Interviewer: The target is the SH2 domain of mouse Tensin-3: WYKADISREQAIAMLKDKAPGSFIVRDSHSFRGAYGLAMKVATPPPSVLHLNKKAGDLSNELVRHFLIECTPKGVRLKGCSNEPYFGSLTALVCQHSITPLALPCKLLIPE

The starting minibinder is: SPRAAFLRRFKRFLREQGMDDVIGEVEDHARDEVAAGRGGASEREFRRRLRSFMERFLREFEGEEFARVVVRYLDRELN

A model of the two together, with the target as the first chain:
Amino acid sequence: WYKADISREQAIAMLKDKAPGSFIVRDSHSFRGAYGLAMKVATPPPSVLHLNKKAGDLSNELVRHFLIECTPKGVRLKGCSNEPYFGSLTALVCQHSITPLALPCKLLIPE
Amino acid sequence: SPRAAFLRRFKRFLREQGMDDVIGEVEDHARDEVAAGRGGASEREFRRRLRSFMERFLREFEGEEFARVVVRYLDRELN
Repeated sequence: WYKADISREQAIAMLKDKAPGSFIVRDSHSFRGAYGLAMKVATPPPSVLHLNKKAGDLSNELVRHFLIECTPKGVRLKGCSNEPYFGSLTALVCQHSITPLALPCKLLIPE
Repeated sequence: SPRAAFLRRFKRFLREQGMDDVIGEVEDHARDEVAAGRGGASEREFRRRLRSFMERFLREFEGEEFARVVVRYLDRELN
């Protein structure tokens, strides 16, 4: 599930036709040393629905993106209250496959 | 304080735009600036750094249209 060099747009293309909970972790392009979690969701966020978009244009908005920051305390989802620090990306992903915490649904770990 | 008043206005603006899920990023950024030793920065410097963070964050993690809306608001506040 870790695909370091893919872009935001490439992550959308890979996930748009997947089941909700499907995900990719990538490197962040704007925040060096951080990661992006891209995941397929069942419904667009409220902010997207507030924008006057055509129904067909919402397919890209069904792939959400979250910043994973790296700190001396570990990795965590930034801007999400009640999210702990994890010792690794693997630990973060594993926990969110069991309990969604601040994510809109559980991550589906590929076999 | 002027910083607290500005942050309250900015969070209210984000709520009015339906961007409640971005408010946590604003709060985390403000906390991170203090932790990085920049808590004593001028209000102009704080707002400029927030504008830079928000532009980069929103373009990558929300989308270009959201980034433009928020950056326009923040640029008005830097006048």

The structures are computer models, and every effect on binding is predicted from them rather than measured.

Assess whether Glu16Lys with Phe57Val in the binder damages binding.

Designer: It does; predicted binding suffers badly. In the starting design, our parent, Glu16 in helix 1 makes a backbone hydrogen bond to target His50, and Phe57 in helix 3 rests against target Phe31 and Leu67. The candidate cannot be placed reliably on the target. Valine may be too short to reach that hydrophobic pair, but the charge reversal could also contribute.

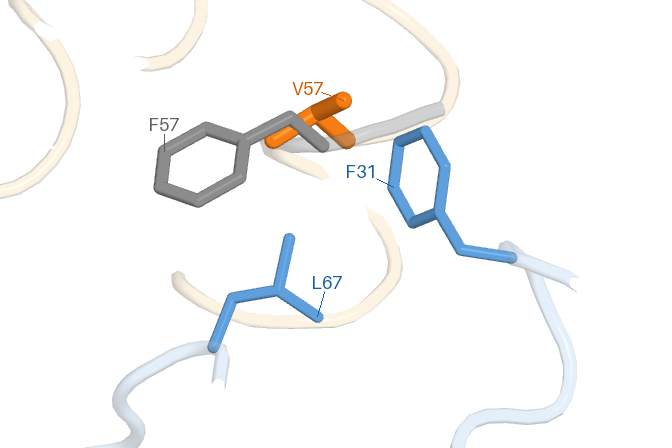
Phe57Val, with the old side chain in gray, the new one in orange, and target Phe31 and Leu67 in blue. In every panel, a dashed line is a polar contact in that particular model; the discussion ignores those that don't recur across predictions.

Interviewer: Suppose Gly24Val and Glu60Arg are introduced. What happens to binding?

Designer: It is expected to weaken. The parent's Glu60, in helix 3, forms a salt bridge with target Arg26 and hydrogen bonds with the target's Ser28, His29 and Ser30 loop. Arg60 finds no lasting partner, and the binder sits differently, with Val24 in helix 2 against target Lys78. A positive side chain probably fits poorly where a carboxylate was held, though the two mutations aren't separated.

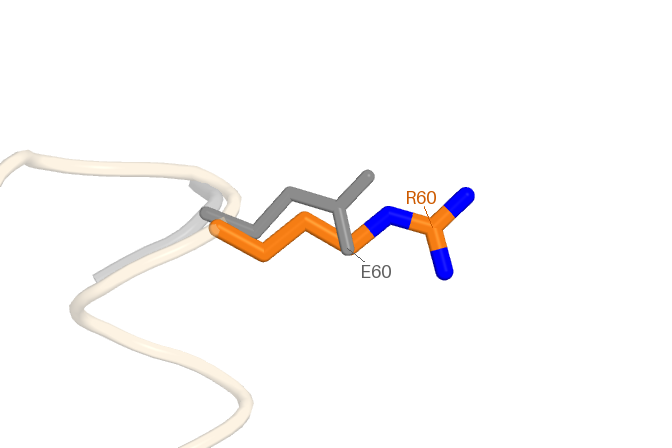
Glu60Arg, with the parent overlaid on the new pose and no target residue near enough to draw.

Interviewer: Summarise the binding consequence of Asp28Asn.

Designer: Reduced binding, as modelled. Asp28 in helix 2 makes a salt bridge with target Arg76, lies against Lys78 and hydrogen bonds to the Gly79 backbone. Asparagine only grazes that lysine. The binder also loses Phe53's contact with target Lys78 and Arg56's hydrogen bond to target Ser30. Since the side chain hardly changes size, the negative charge seems to be what secures this region.

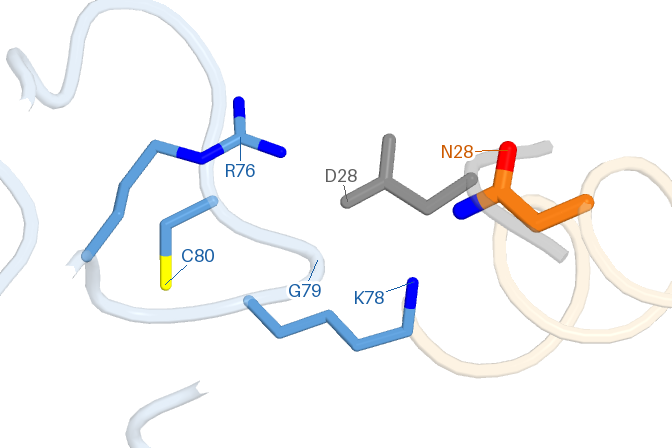
Asp28Asn beside target Arg76, Lys78, Gly79 and Cys80.

Interviewer: Is the Phe61His candidate a stronger binder than the parent?

Designer: No, it is predicted to be far weaker. Phe61 in helix 3 nestles among the target's Phe31, Gly36, His65, Phe66 and Leu67. With histidine, no dependable bound arrangement emerges. This largely nonpolar patch probably needs a larger, more hydrophobic ring than histidine offers.

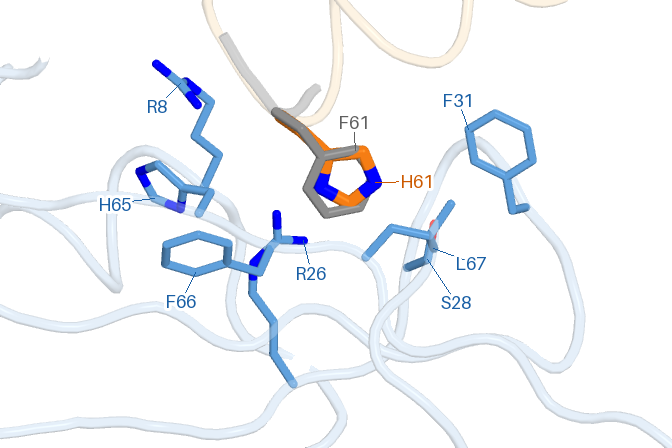
Phe61His overlaid on the parent's pose, with target residues including Phe31, His65, Phe66 and Leu67.

Interviewer: If Phe61Glu and Glu65Asn are made, does binding suffer?

Designer: Yes, modelled binding suffers severely, and the binder's placement is uncertain. Glu65 in helix 4 touches target Leu51 in the parent, so changing it may cost something. I suspect the greater cost is replacing the Phe61 ring with a charge, which is hard to bury against nonpolar groups.

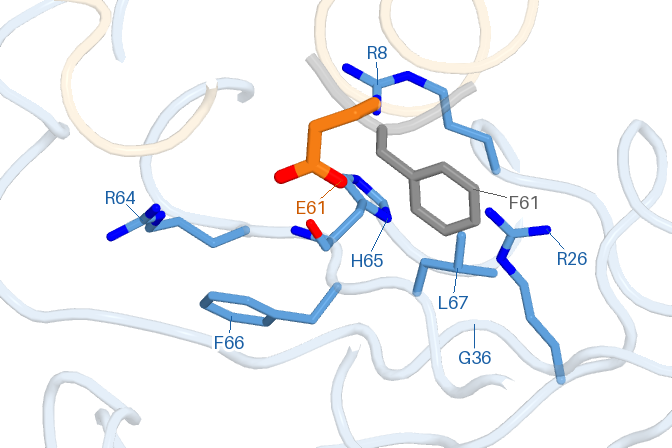
Phe61Glu overlaid on the parent's pose, with target residues including Gly36, His65, Phe66 and Leu67.

Interviewer: Assess whether Phe61Met with Phe66Gln in the binder harms binding.

Designer: It does; computed binding falls. The binder's Phe66, in helix 4, normally covers target Ser47, Val48 and Leu51. Glutamine makes that position polar, while methionine keeps position 61 hydrophobic but gives up the flat ring. Either could matter, and the model is too unsure of the complex to show new contacts.

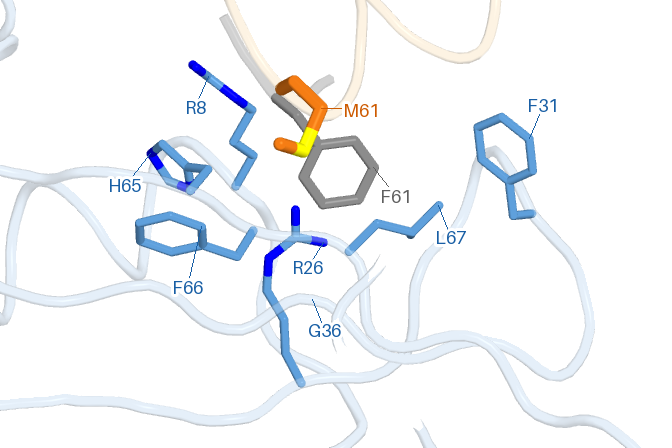
Phe61Met among target residues including Phe31, Gly36, His65, Phe66 and Leu67.

Interviewer: Suppose the binder carries Glu25Ile. What follows?

Designer: Predicted binding improves greatly, and this candidate becomes the parent. Glu25 in helix 2 lies against target Lys78 and Gly79 and hydrogen bonds to the glycine's backbone. Isoleucine gives up that bond but keeps both packing contacts. My inference is that a hydrophobic side chain suits the lysine's carbon chain and the exposed glycine, without the cost of stripping water from a carboxylate.

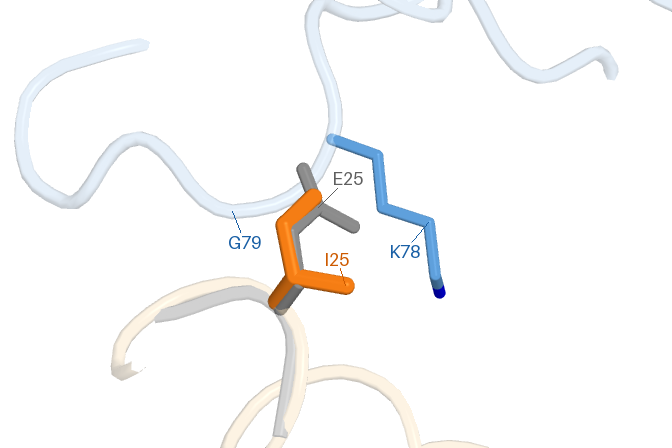
Glu25Ile next to target Lys78 and Gly79.

Interviewer: Summarise what Ile25Ser with Phe66Leu does to binding.

Designer: It reduces predicted binding. Serine only skims target Lys78 and Gly79, where isoleucine sits snugly. Leu66 keeps contact with target Ser47 and Leu51 but loses Val48. Both smaller side chains cover less of the target, so either or both may be responsible.

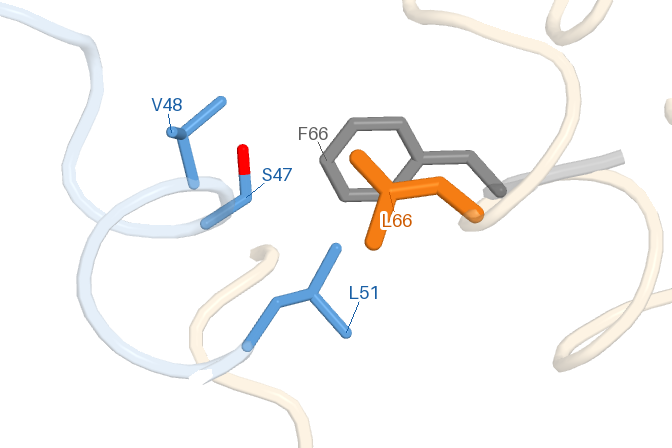
The binder's Phe66Leu beside target Ser47, Val48 and Leu51.

Interviewer: Does Phe66Ile alone make a stronger binder than the parent?

Designer: No, the two are predicted to be about equivalent, so the parent stays. Ile66 makes only glancing contact with target Ser47, Val48 and Leu51, while the binder's Met19 now leans on Ser47. That gain may offset the looser fit. An aromatic ring appears dispensable at this position.

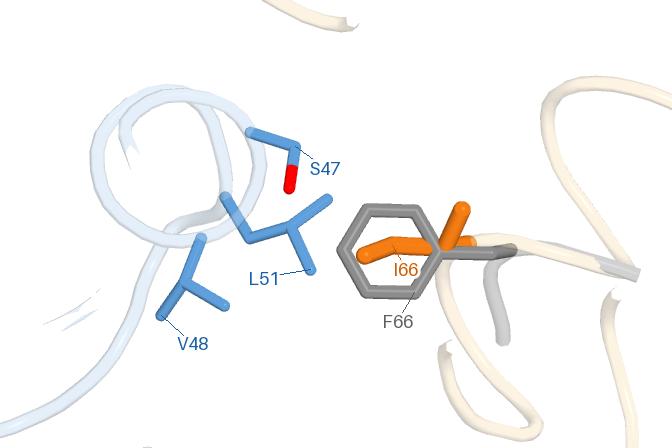
The binder's Phe66Ile beside target Ser47, Val48 and Leu51.

Interviewer: If Ile25Trp and Arg56Leu are made, does binding suffer?

Designer: Yes, computed binding drops sharply. Trp25 retains target Lys78 and Gly79 and also reaches Leu67. In helix 3, Leu56 lies against target Ser30 and Phe31 but lacks the arginine's hydrogen bond to the Ser30 backbone. That lost bond or tryptophan's bulk could be the cause, though the contacts don't explain so large a drop.

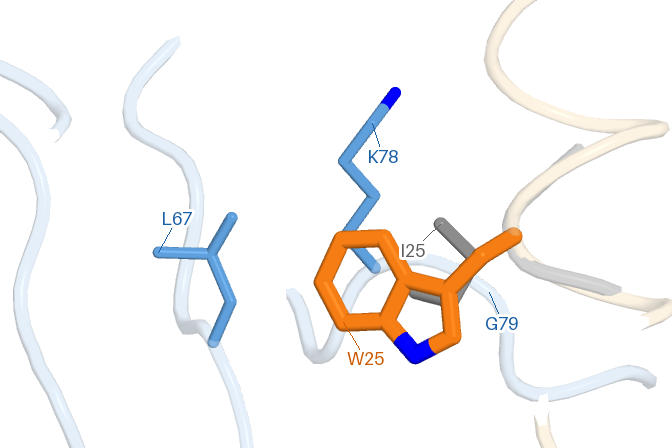
Ile25Trp with target Leu67, Lys78 and Gly79.

Interviewer: Assess whether Asp28Tyr with Glu60Thr damages binding.

Designer: It does; the predicted loss is large, with no trustworthy placement of the binder. The mutations remove the carboxylates that pair with target Arg76 and Arg26, respectively. Losing two charged anchors at once plausibly explains it, but I can't divide the effect between them.

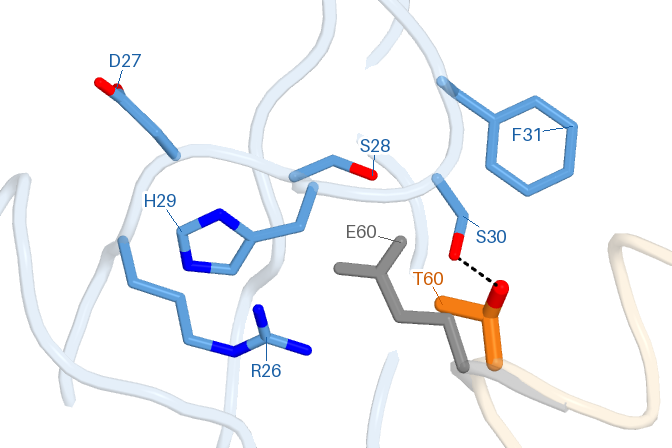
Glu60Thr beside the target stretch from Arg26 to Phe31.

Interviewer: Suppose Ile25Tyr and Glu60Ser go in together. What happens?

Designer: Binding is expected to weaken greatly, and the model offers no convincing complex. Serine can hydrogen bond, but it is neutral and probably too short to span target Arg26 and the neighbouring loop as glutamate does. Tyrosine also puts a bulky ring in place of the isoleucine beside target Lys78, which may add to the loss.

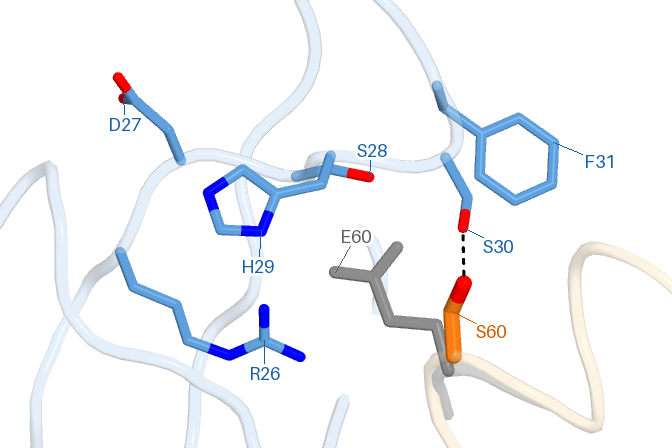
Glu60Ser beside target Arg26, Asp27, Ser28, His29, Ser30 and Phe31.

Interviewer: Summarise the consequence of Glu60Trp alone.

Designer: Greatly reduced binding in the prediction, with no well-defined pose. This mutation isolates position 60. Tryptophan cannot form the salt bridge to target Arg26 or accept the loop's hydrogen bonds as a carboxylate does. Together with the arginine, threonine and serine candidates, it suggests that this site needs a negative charge with enough reach.

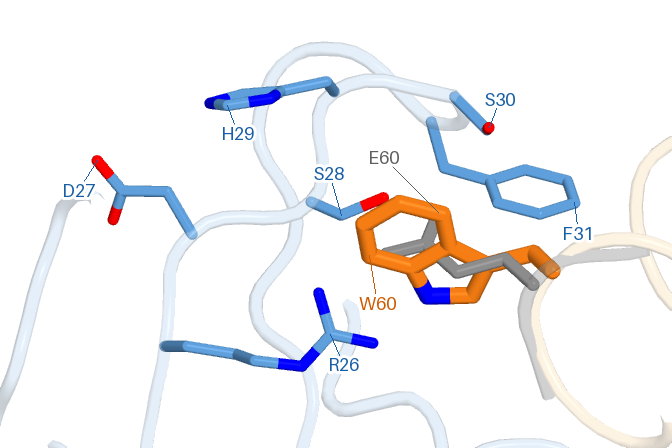
Glu60Trp with target residues Arg26 through Phe31.

Interviewer: Is the candidate with Gly18Leu and Phe66His a stronger binder than the parent?

Designer: Yes, it is predicted to be stronger, and both mutations join Ile25 in the new parent. Gly18, in a binder loop, makes a backbone hydrogen bond with target Ser47; leucine instead settles against target Pro46 and His50. His66 keeps the phenylalanine's contacts with target Ser47, Val48 and Leu51 and adds a hydrogen bond to Ser47. Elsewhere, binder Gln17 gains a hydrogen bond to target His50, and binder Val69 meets target Leu51. The binder seems to enclose this target helix more fully, though neither mutation can take the credit alone.

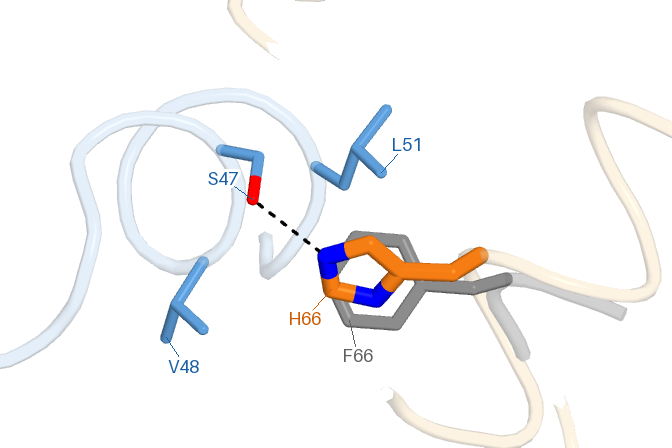
The binder's Phe66His beside target Ser47, Val48 and Leu51.

Interviewer: If Asp21Glu is made, does binding suffer?

Designer: No, modelled binding holds about steady, and the parent is kept. Asp21 in helix 2 forms a salt bridge with target Arg64. Glutamate, one carbon longer, hydrogen bonds to target Ser47 instead. One polar contact apparently makes up for the other.

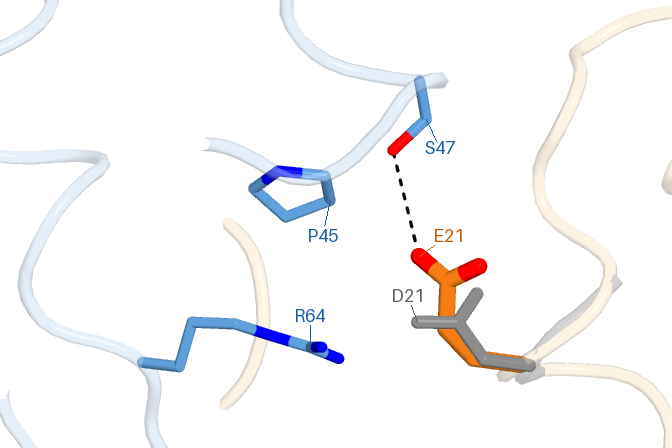
Asp21Glu with target Pro45, Ser47 and Arg64.

Interviewer: Assess whether Phe57Tyr with Glu62Met damages binding.

Designer: It doesn't; predicted binding is essentially stable, and neither helix 3 mutation is carried forward. Tyr57 keeps an aromatic ring against target Phe31 and Leu67. Position 62 hydrogen bonds to target Arg8 through its backbone both before and after, which probably explains why such a different side chain is tolerated.

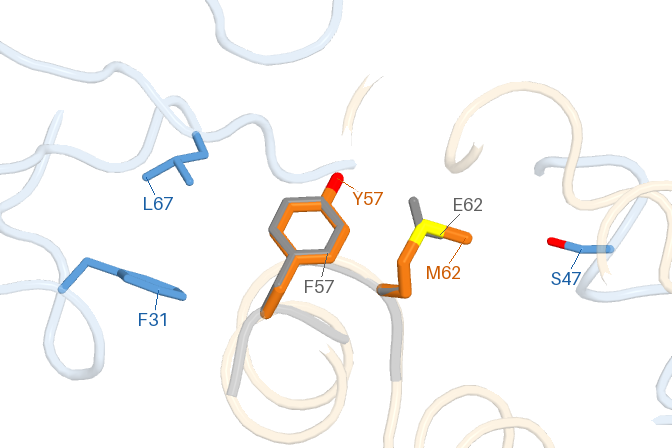
Phe57Tyr and Glu62Met, with target Phe31, Ser47 and Leu67.

Interviewer: Which design comes out best overall?

Designer: The one carrying Gly18Leu, Glu25Ile and Phe66His. It is predicted to bind far better than the starting design, and its interface is modelled with confidence. Its sequence is: SPRAAFLRRFKRFLREQLMDDVIGIVEDHARDEVAAGRGGASEREFRRRLRSFMERFLREFEGEEHARVVVRYLDRELN

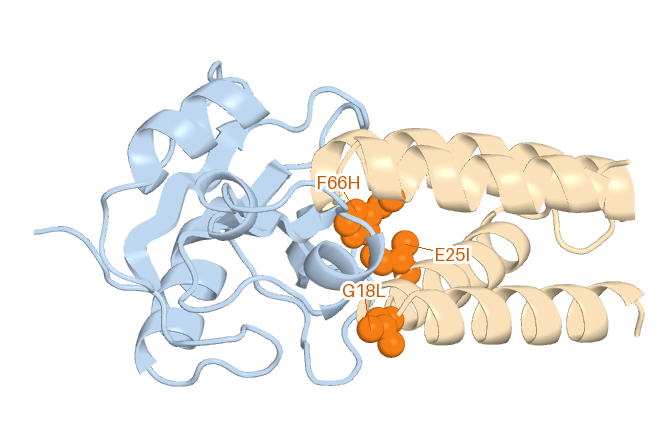
The whole final complex, with the target in pale blue, the binder in pale orange, and the side chains from Gly18Leu, Glu25Ile and Phe66His as orange spheres.

Interviewer: What does this target want from a binder?

Designer: The predictions favor two acidic anchors on the binder: Glu60 for target Arg26 and the Ser28 to Ser30 loop, and Asp28 for target Arg76. They also favor aromatic packing on target Phe31 and Leu67, supplied by binder Phe61 and either phenylalanine or tyrosine at 57. At binder position 25, isoleucine against target Lys78 and Gly79 gives the clearest predicted gain.

Along the target helix from Pro46 to Leu51, they favor binder Leu18 together with His66, combining nonpolar contact with a hydrogen bond. Binder positions 21 and 62 appear more forgiving.

They argue against removing either acidic anchor or putting a polar residue at 61. Valine at 57, leucine at 56, and serine or a large ring at 25 also look unfavorable, with less certainty because each appears only alongside another mutation.